# Nanobody variants against Paenibacillus HSP20

The target is the small heat shock protein HSP20 from Paenibacillus.

Target sequence: MNMKKVKEWMELANQCATGDFWGTIMDSNDQDDPLSTTPESWSPPVDIFSTSDETFILVELPGIRKEELDLTMIGDSLIIKGMKNNRIPIEDSILSERYTGTFERSIRLPYPVQWNTVSAKLAEGMLVLRFPLPLYREAKISVE

Starting nanobody, numbered sequentially along the chain: EVQLVESGGGLVQAGGSLRLSCVASGITYDLDNMAWYRQPPGNERDWVATILGGNIVYADSVKGRFTVSRDNAKNTLYLQMNSLEPEDTATYYCWDFRNEIWGQGTLVTVSS

Modelled complex:
Amino acid sequence: MNMKKVKEWMELANQCATGDFWGTIMDSNDQDDPLSTTPESWSPPVDIFSTSDETFILVELPGIRKEELDLTMIGDSLIIKGMKNNRIPIEDSILSERYTGTFERSIRLPYPVQWNTVSAKLAEGMLVLRFPLPLYREAKISVE
Amino acid sequence: EVQLVESGGGLVQAGGSLRLSCVASGITYDLDNMAWYRQPPGNERDWVATILGGNIVYADSVKGRFTVSRDNAKNTLYLQMNSLEPEDTATYYCWDFRNEIWGQGTLVTVSS
């Protein structure tokens, strides 16, 4: 392990403590150190479906708090991103299978959505987004 | 590999009709999560209509004139366009939400 790389990693962690973490994360991808197995962004699983009145987007985000989550709309896409951290420091693991690091998912919305109509709730490891169908919906007319 | 191929575009007089087809190859599921978009010359892509499960929703500018339908046996999505106006001139694209792919587009020109 290269002590120069360890020192750089510690400086990155200090920047996280000062609240400027996102800018620093985007610049760290060109580092070549043993802990920089290029943090491949995790893409959270997503379901999209509609009822007669609303569209739902379900996003699995286990262990994520709302402070760690950033929801934005860019064009006709919903961008879901953030940082999945351990709440308990892990230093000498025997087995390490859980993802930690940045995550990002881009989802094309099924129709234009006014952001102020979107309801977002994060609970029990699930982000639930809800928004209404457009006002101009087609209704089938039954013939008897 | 999944591929979408649009067809049926062409030149039509205002007030006329066209039916567009989007043939989906390599898909083994129903075409329940699809959309039509259009890109007018020199402009950004506009949403036209979406089929999402049991719901079909339309942009305000085309409601009452355009109808989406499908034939799952032929893996084909249709857009029936009636009462066409010069403002409907655009390249029309289908989109598959499940595979996140576009078709190549078909040009519709409505002359006044």

All structures and binding outcomes here are computed from predicted interfaces, not measured.

## Val57Trp and Phe97Glu

In the starting binder, the first parent sequence, CDR2 residue Val57 rests against target Tyr111 and Pro134, and CDR3 residue Phe97 against target Arg108 and Pro110. With both mutated, the variant ranks far worse, and no reliable binding arrangement emerges. Tryptophan may be too bulky, or glutamate a poor substitute for the ring, but the effects cannot be separated.

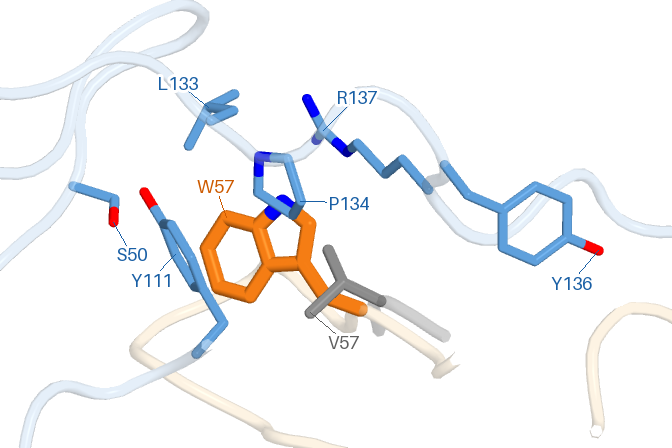
Val57Trp near target Tyr111, Pro134 and Tyr136, with the old side chain gray, the new one orange and target residues blue. Each close-up shows one of several predicted models, with close polar atoms joined by dashes; the text goes by what most predictions agree on, which may be fewer bonds.

## Ile56Thr and Phe97Asp

Binder Ile56, in CDR2, has no consistent target contact at this point, while Phe97 covers target Arg108 and Pro110. This variant is predicted to bind much more weakly than the parent sequence. Again the model cannot place the binder confidently. Both pairs put an acid at position 97, suggesting that a charge complementary to Arg108 cannot replace aromatic packing, though neither isolates that mutation.

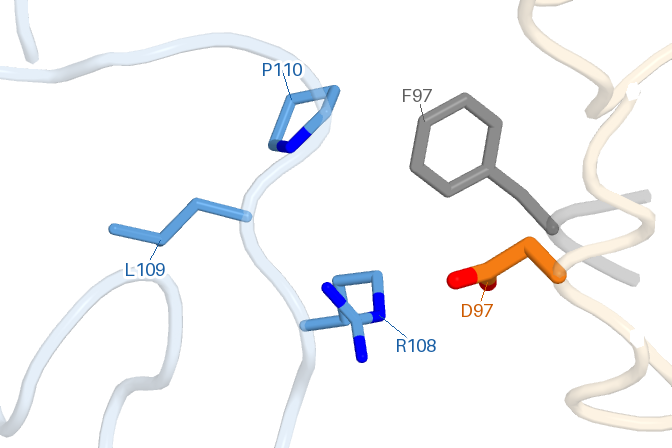
Phe97Asp beside target Arg108, Leu109 and Pro110.

## Asn55Leu

CDR2 residue Asn55 hydrogen-bonds to target Ser50 and the Thr51 backbone, and leans on Leu133. The leucine variant outperforms the parent sequence in silico and replaces it.

Leu55 gives up those hydrogen bonds but keeps Leu133, a natural partner for a hydrophobic side chain. Binder Trp47 gains target Pro134, and target Lys140 forms a salt bridge with binder Asp32 and a backbone hydrogen bond with Gly54. Binder Leu52 loses its backbone bond to target Ser50, and Val57 leaves target Tyr111. Leucine may help by settling CDR2 against the target's C-terminal segment.

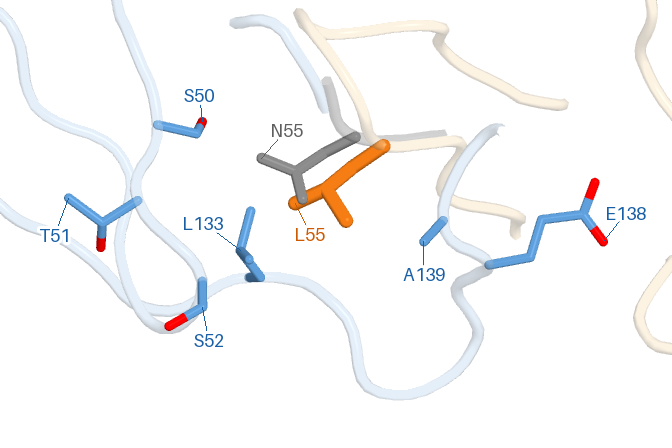
Asn55Leu among target Ser50, Thr51, Leu133 and Ala139.

## Ile56Lys

Binder Ile56 now shares a backbone hydrogen bond with target Glu138 and lies against Glu138 and Lys140. Lysine here ranks worse, so isoleucine stays. Lys56 retains the Glu138 contacts but not Lys140, which also loses its salt bridge to binder Asp32. Binder Leu52 comes away from target Ser50. A positive charge near Lys140 is plausibly unfavorable, even with a glutamate alongside.

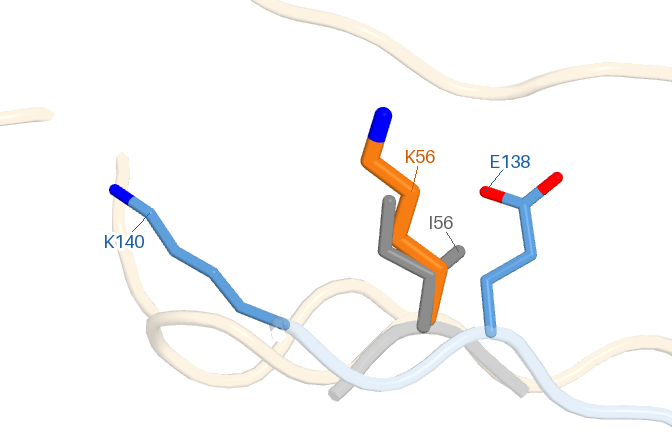
Ile56Lys next to target Glu138 and Lys140.

## Asn99Ser

Binder Asn99 sits in CDR3 without a lasting target contact. The variant ranks level with the parent sequence and is not kept. Serine finds no partner either, as fits an exchange of small polar residues outside the interface.

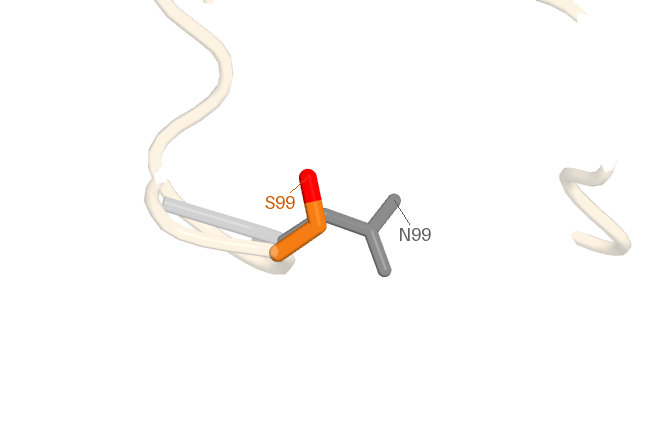
Asn99Ser, with no target residue near enough to be drawn.

## Ile51Glu and Leu55Arg

In CDR2, Ile51 only grazes target Lys140, and Leu55 rests on Leu133. The double variant underperforms in silico and is dropped.

The binder shifts position. Glu51 has no regular partner, while Arg55 trades Leu133 for a hydrogen bond to the target's Thr51 backbone. The contacts gained with Asn55Leu, to target Pro134 and Lys140, disappear. Losing leucine could explain this, but the new charge at position 51 may also disturb the loop.

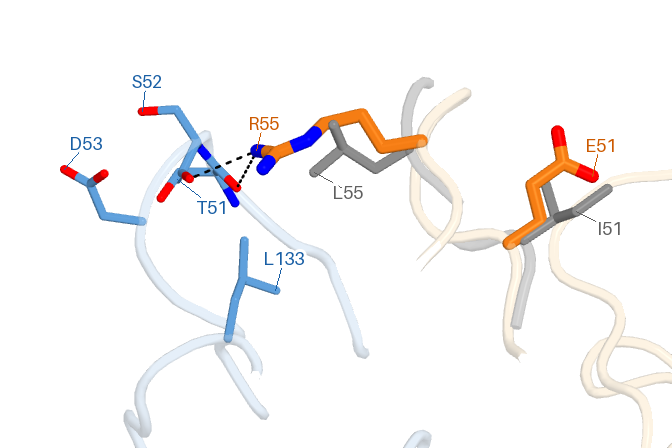
Leu55Arg and Ile51Glu with target Thr51, Ser52, Asp53 and Leu133, the old binder laid onto the new pose.

## Glu100Lys

Glu100, in the binder's CDR3, forms a salt bridge with target Arg105. Reversing its charge leaves predicted binding about unchanged, and glutamate is retained. Lys100 puts a positive charge near Arg105, and binder Asp32 and Arg70 lose their contacts with target Lys140. These charge pairs apparently contribute little, perhaps because water screens them.

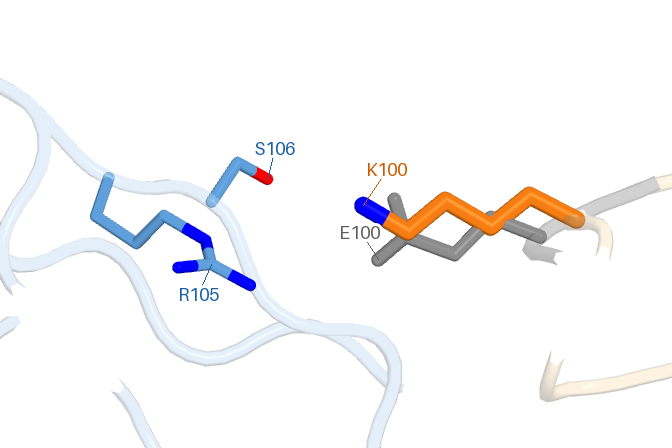
Glu100Lys near target Arg105 and Ser106.

## Asn33Leu

CDR1 residue Asn33 makes no consistent contact with the target. With leucine, the binder is predicted to bind more tightly, and this variant becomes the parent sequence.

Leu33 just brushes target Ile48, while binder Asp32 and Arg70 lose touch with target Lys140. A nonpolar neighbor may suit Ile48, or leucine may support the binder's loops, but such a light contact does not fully explain the gain.

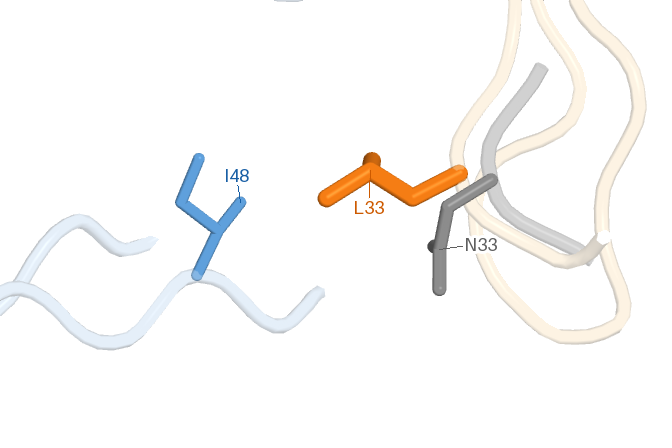
Asn33Leu beside target Ile48.

## Tyr58Phe

Binder Tyr58, in CDR2, shares a backbone hydrogen bond with target Tyr136, packs against Tyr136 and Glu138, and also hydrogen-bonds to Glu138. Phenylalanine ranks about the same, so tyrosine remains. Phe58 preserves the backbone bond and packing, losing only the Glu138 hydrogen bond. The hydroxyl therefore looks dispensable.

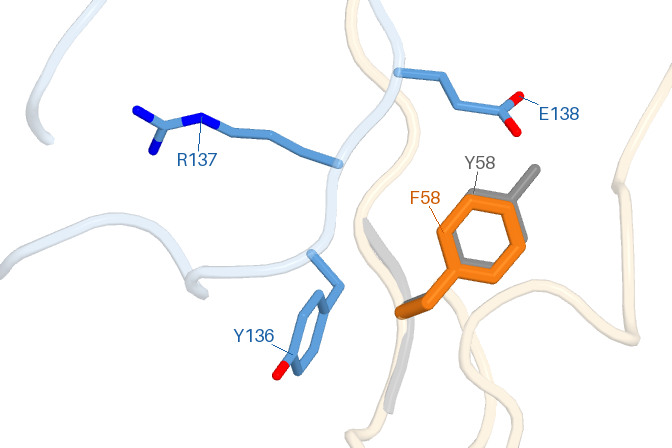
Tyr58Phe along target Tyr136, Arg137 and Glu138.

## Tyr58Arg and Phe97Pro

These mutations replace two binder rings: Tyr58, against target Tyr136 and Glu138, and Phe97, now against Arg108, Leu109 and Pro110. The variant ranks far below the parent sequence and is discarded. No dependable model of the complex results. Aromatic packing is removed from two patches at once, and proline may distort CDR3, so the loss cannot be assigned to either mutation.

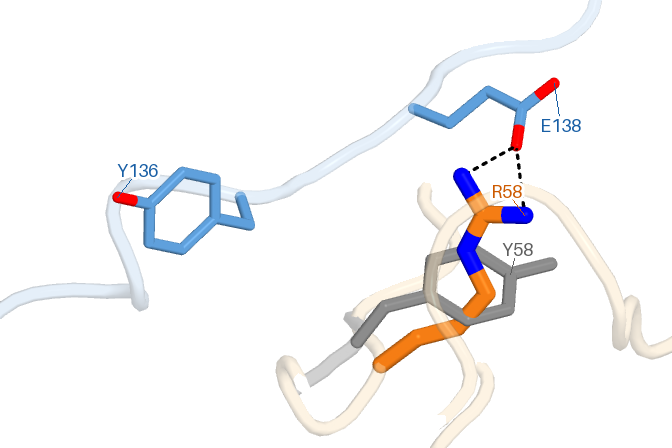
Tyr58Arg near target Tyr136 and Glu138.

## Gly54Ser

In the current parent sequence, CDR2 residue Gly54 lightly touches target Glu138, Ala139 and Lys140. Serine makes no appreciable difference in silico and is not adopted. Ser54 forms a backbone hydrogen bond with Lys140, while binder Ile56 stops packing on that residue. A small side chain seems tolerated, and the gain and loss may cancel.

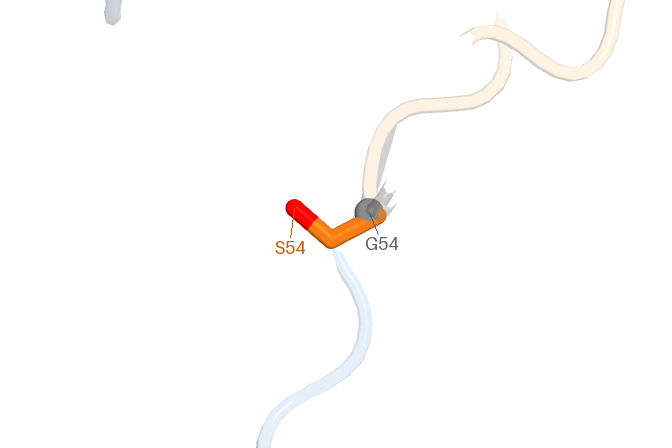
Gly54Ser, with no target residue within drawing range.

## Ile56Pro

Binder Ile56 holds target Glu138 through a backbone hydrogen bond and packs against Glu138 and Lys140. The proline variant is predicted to bind more weakly and is set aside.

Pro56 has no stable target contact, and the binder moves. Its Leu33 settles onto target Ile48, but Trp47, Leu55 and Val57 lose target Pro134, Ala139 and Arg137, respectively. Proline lacks an amide hydrogen and restricts the backbone, which probably disrupts pairing with this target strand.

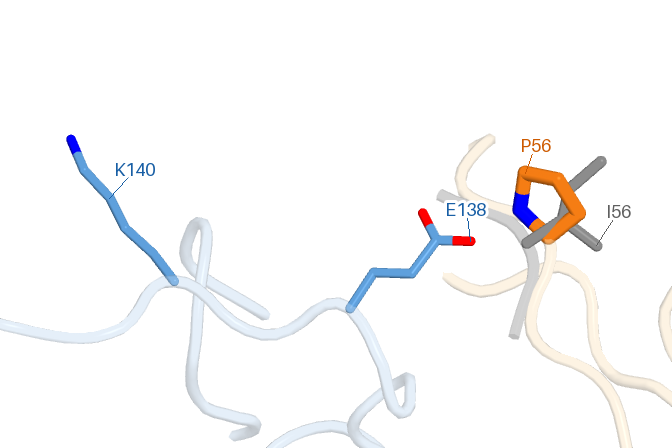
Ile56Pro beside target Glu138 and Lys140.

## Leu52Trp

CDR2 residue Leu52 sits between target Ser50 and Pro110. Tryptophan ranks worse, leaving the parent sequence unchanged.

Trp52 keeps both partners and also reaches target Ile48, Phe49 and Thr55. However, binder Leu55 moves from target Ala139 to Arg137, and Ile56 loses target Lys140. The large ring may win its extra contacts at the cost of nudging CDR2 out of place.

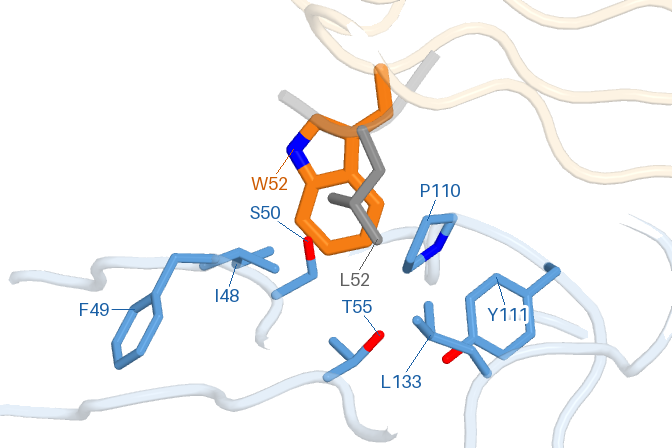
Leu52Trp among target Ile48, Phe49, Ser50, Thr55 and Pro110.

## Leu52Val

The same binder leucine, lying against target Ser50 and Pro110, is shortened to valine. This variant underperforms by a wide margin in silico and is not kept. Val52 scarcely reaches Ser50 and loses Pro110, although binder Val57 regains target Tyr111. Together with the tryptophan result, this suggests a space that leucine fits well, where underfilling costs more than overfilling.

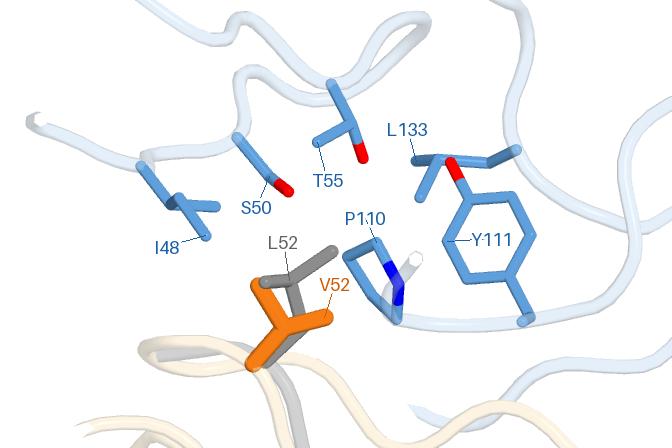
Leu52Val near target Ile48, Ser50 and Pro110.

## Leu33Ile and Leu55Gly

Binder Leu33 skims target Ile48, and Leu55 packs against target Leu133 and Ala139. The pair is predicted to bind far more weakly, so both leucines stay.

Ile33 still skims Ile48, but Gly55 only grazes target Glu138. Binder Trp47 loses target Pro134, Ile56 loses Lys140, and Tyr58 loses its backbone bond to Tyr136, while Val57 regains Tyr111. The contacts point toward glycine removing a hydrophobic anchor and loosening CDR2, though isoleucine may contribute.

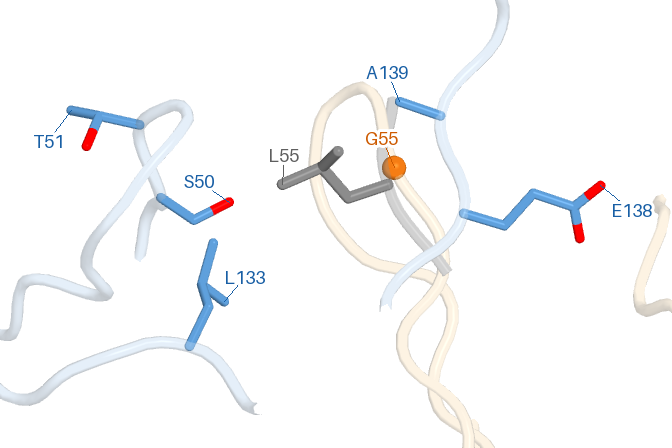
Leu55Gly near target Leu133, Glu138 and Ala139.

## Leu33Met

Binder Leu33, in marginal contact with target Ile48, becomes methionine. The variant ranks worse than the parent sequence and is dropped. Met33 actually packs more fully against Ile48, so the contacts do not explain the result. Leucine's advantage may lie in its shape or lower flexibility.

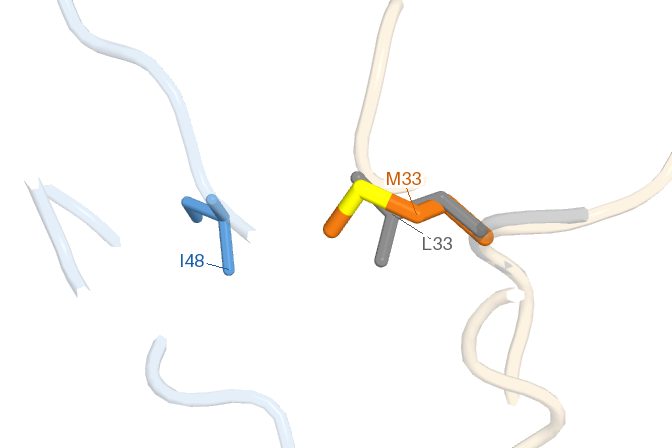
Leu33Met beside target Ile48.

## Gly54Ala and Ile56Asn

Binder Gly54 brushes target Glu138, Ala139 and Lys140, while Ile56 pairs with the Glu138 backbone and packs against Glu138 and Lys140. This variant ranks better and becomes the parent sequence, carrying both mutations forward.

Ala54 makes a backbone hydrogen bond with Lys140. Asn56 no longer packs on Lys140, but keeps the Glu138 contacts and adds a further hydrogen bond to that residue. Alanine may steady the loop, and a neutral amide suits this charged surface. Ser54 made the same backbone bond without benefit, which hints at a role for Asn56, but neither mutation is tested alone.

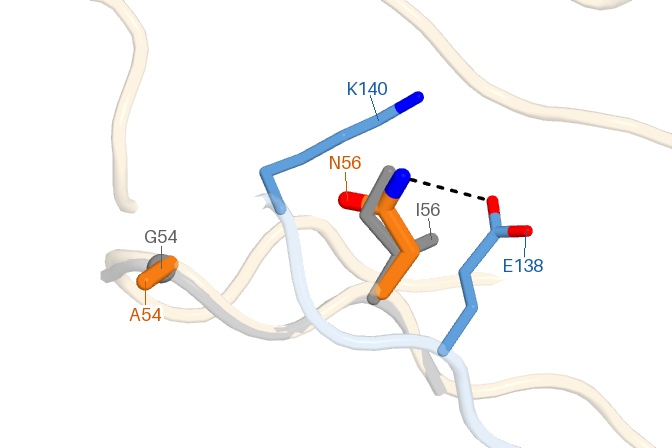
Ile56Asn and Gly54Ala alongside target Glu138 and Lys140.

## Leu55Gln and Phe97Ala

Binder Leu55 lies against target Leu133 and Ala139, and Phe97 against Arg108, Leu109 and Pro110. The variant underperforms the parent sequence in silico and is not adopted. Gln55 hydrogen-bonds to the target's Thr51 backbone instead of packing, and Ala97 makes no lasting contact. Either loss of nonpolar surface could be responsible.

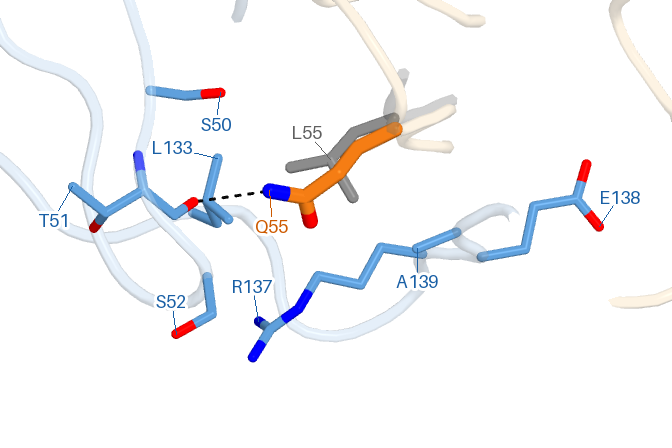
Leu55Gln among target Thr51, Leu133 and Ala139.

## The resulting design

The best design carries Asn33Leu, Gly54Ala, Asn55Leu and Ile56Asn. It ranks far better than the starting nanobody, and its interface is predicted with confidence.

Final sequence: EVQLVESGGGLVQAGGSLRLSCVASGITYDLDLMAWYRQPPGNERDWVATILGALNVYADSVKGRFTVSRDNAKNTLYLQMNSLEPEDTATYYCWDFRNEIWGQGTLVTVSS

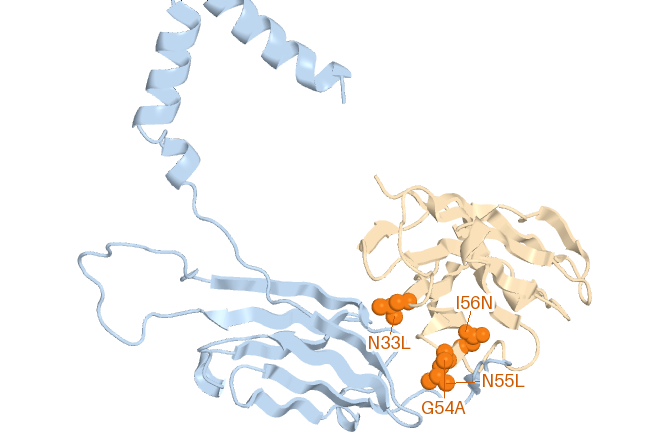
The final complex, with the target pale blue, the binder pale orange and side chains that differ from the start as orange spheres.

## What the predictions favor

The predictions favor a CDR2 that runs along the target's C-terminal strand, with binder positions 54, 56 and 58 making backbone hydrogen bonds to target Lys140, Glu138 and Tyr136. Small residues suit 54, and alanine there with asparagine at 56 is the best combination tried. Lysine and proline at 56 are disfavored. Tyrosine and phenylalanine serve equally at 58.

Leucine is preferred at binder position 55, against target Leu133 and Ala139, over polar residues that bond to the Thr51 backbone. It is also preferred at 52, between target Ser50 and Pro110, where valine seems too short and tryptophan too large, and at 33, for less clear reasons.

Binder Phe97 covers target Arg108 through Pro110, and every variant replacing it ranks worse, although each also carries another mutation. Binder Tyr37, Trp95 and Trp102 surround target Arg108, Thr50 bonds to the Pro110 backbone, and Trp47 covers Tyr111, Pro112 and Pro134; these positions are untested. Changes at binder positions 99 and 100 matter little. Overall, the models favor well-fitted nonpolar side chains and intact backbone pairing over salt bridges or sheer contact area.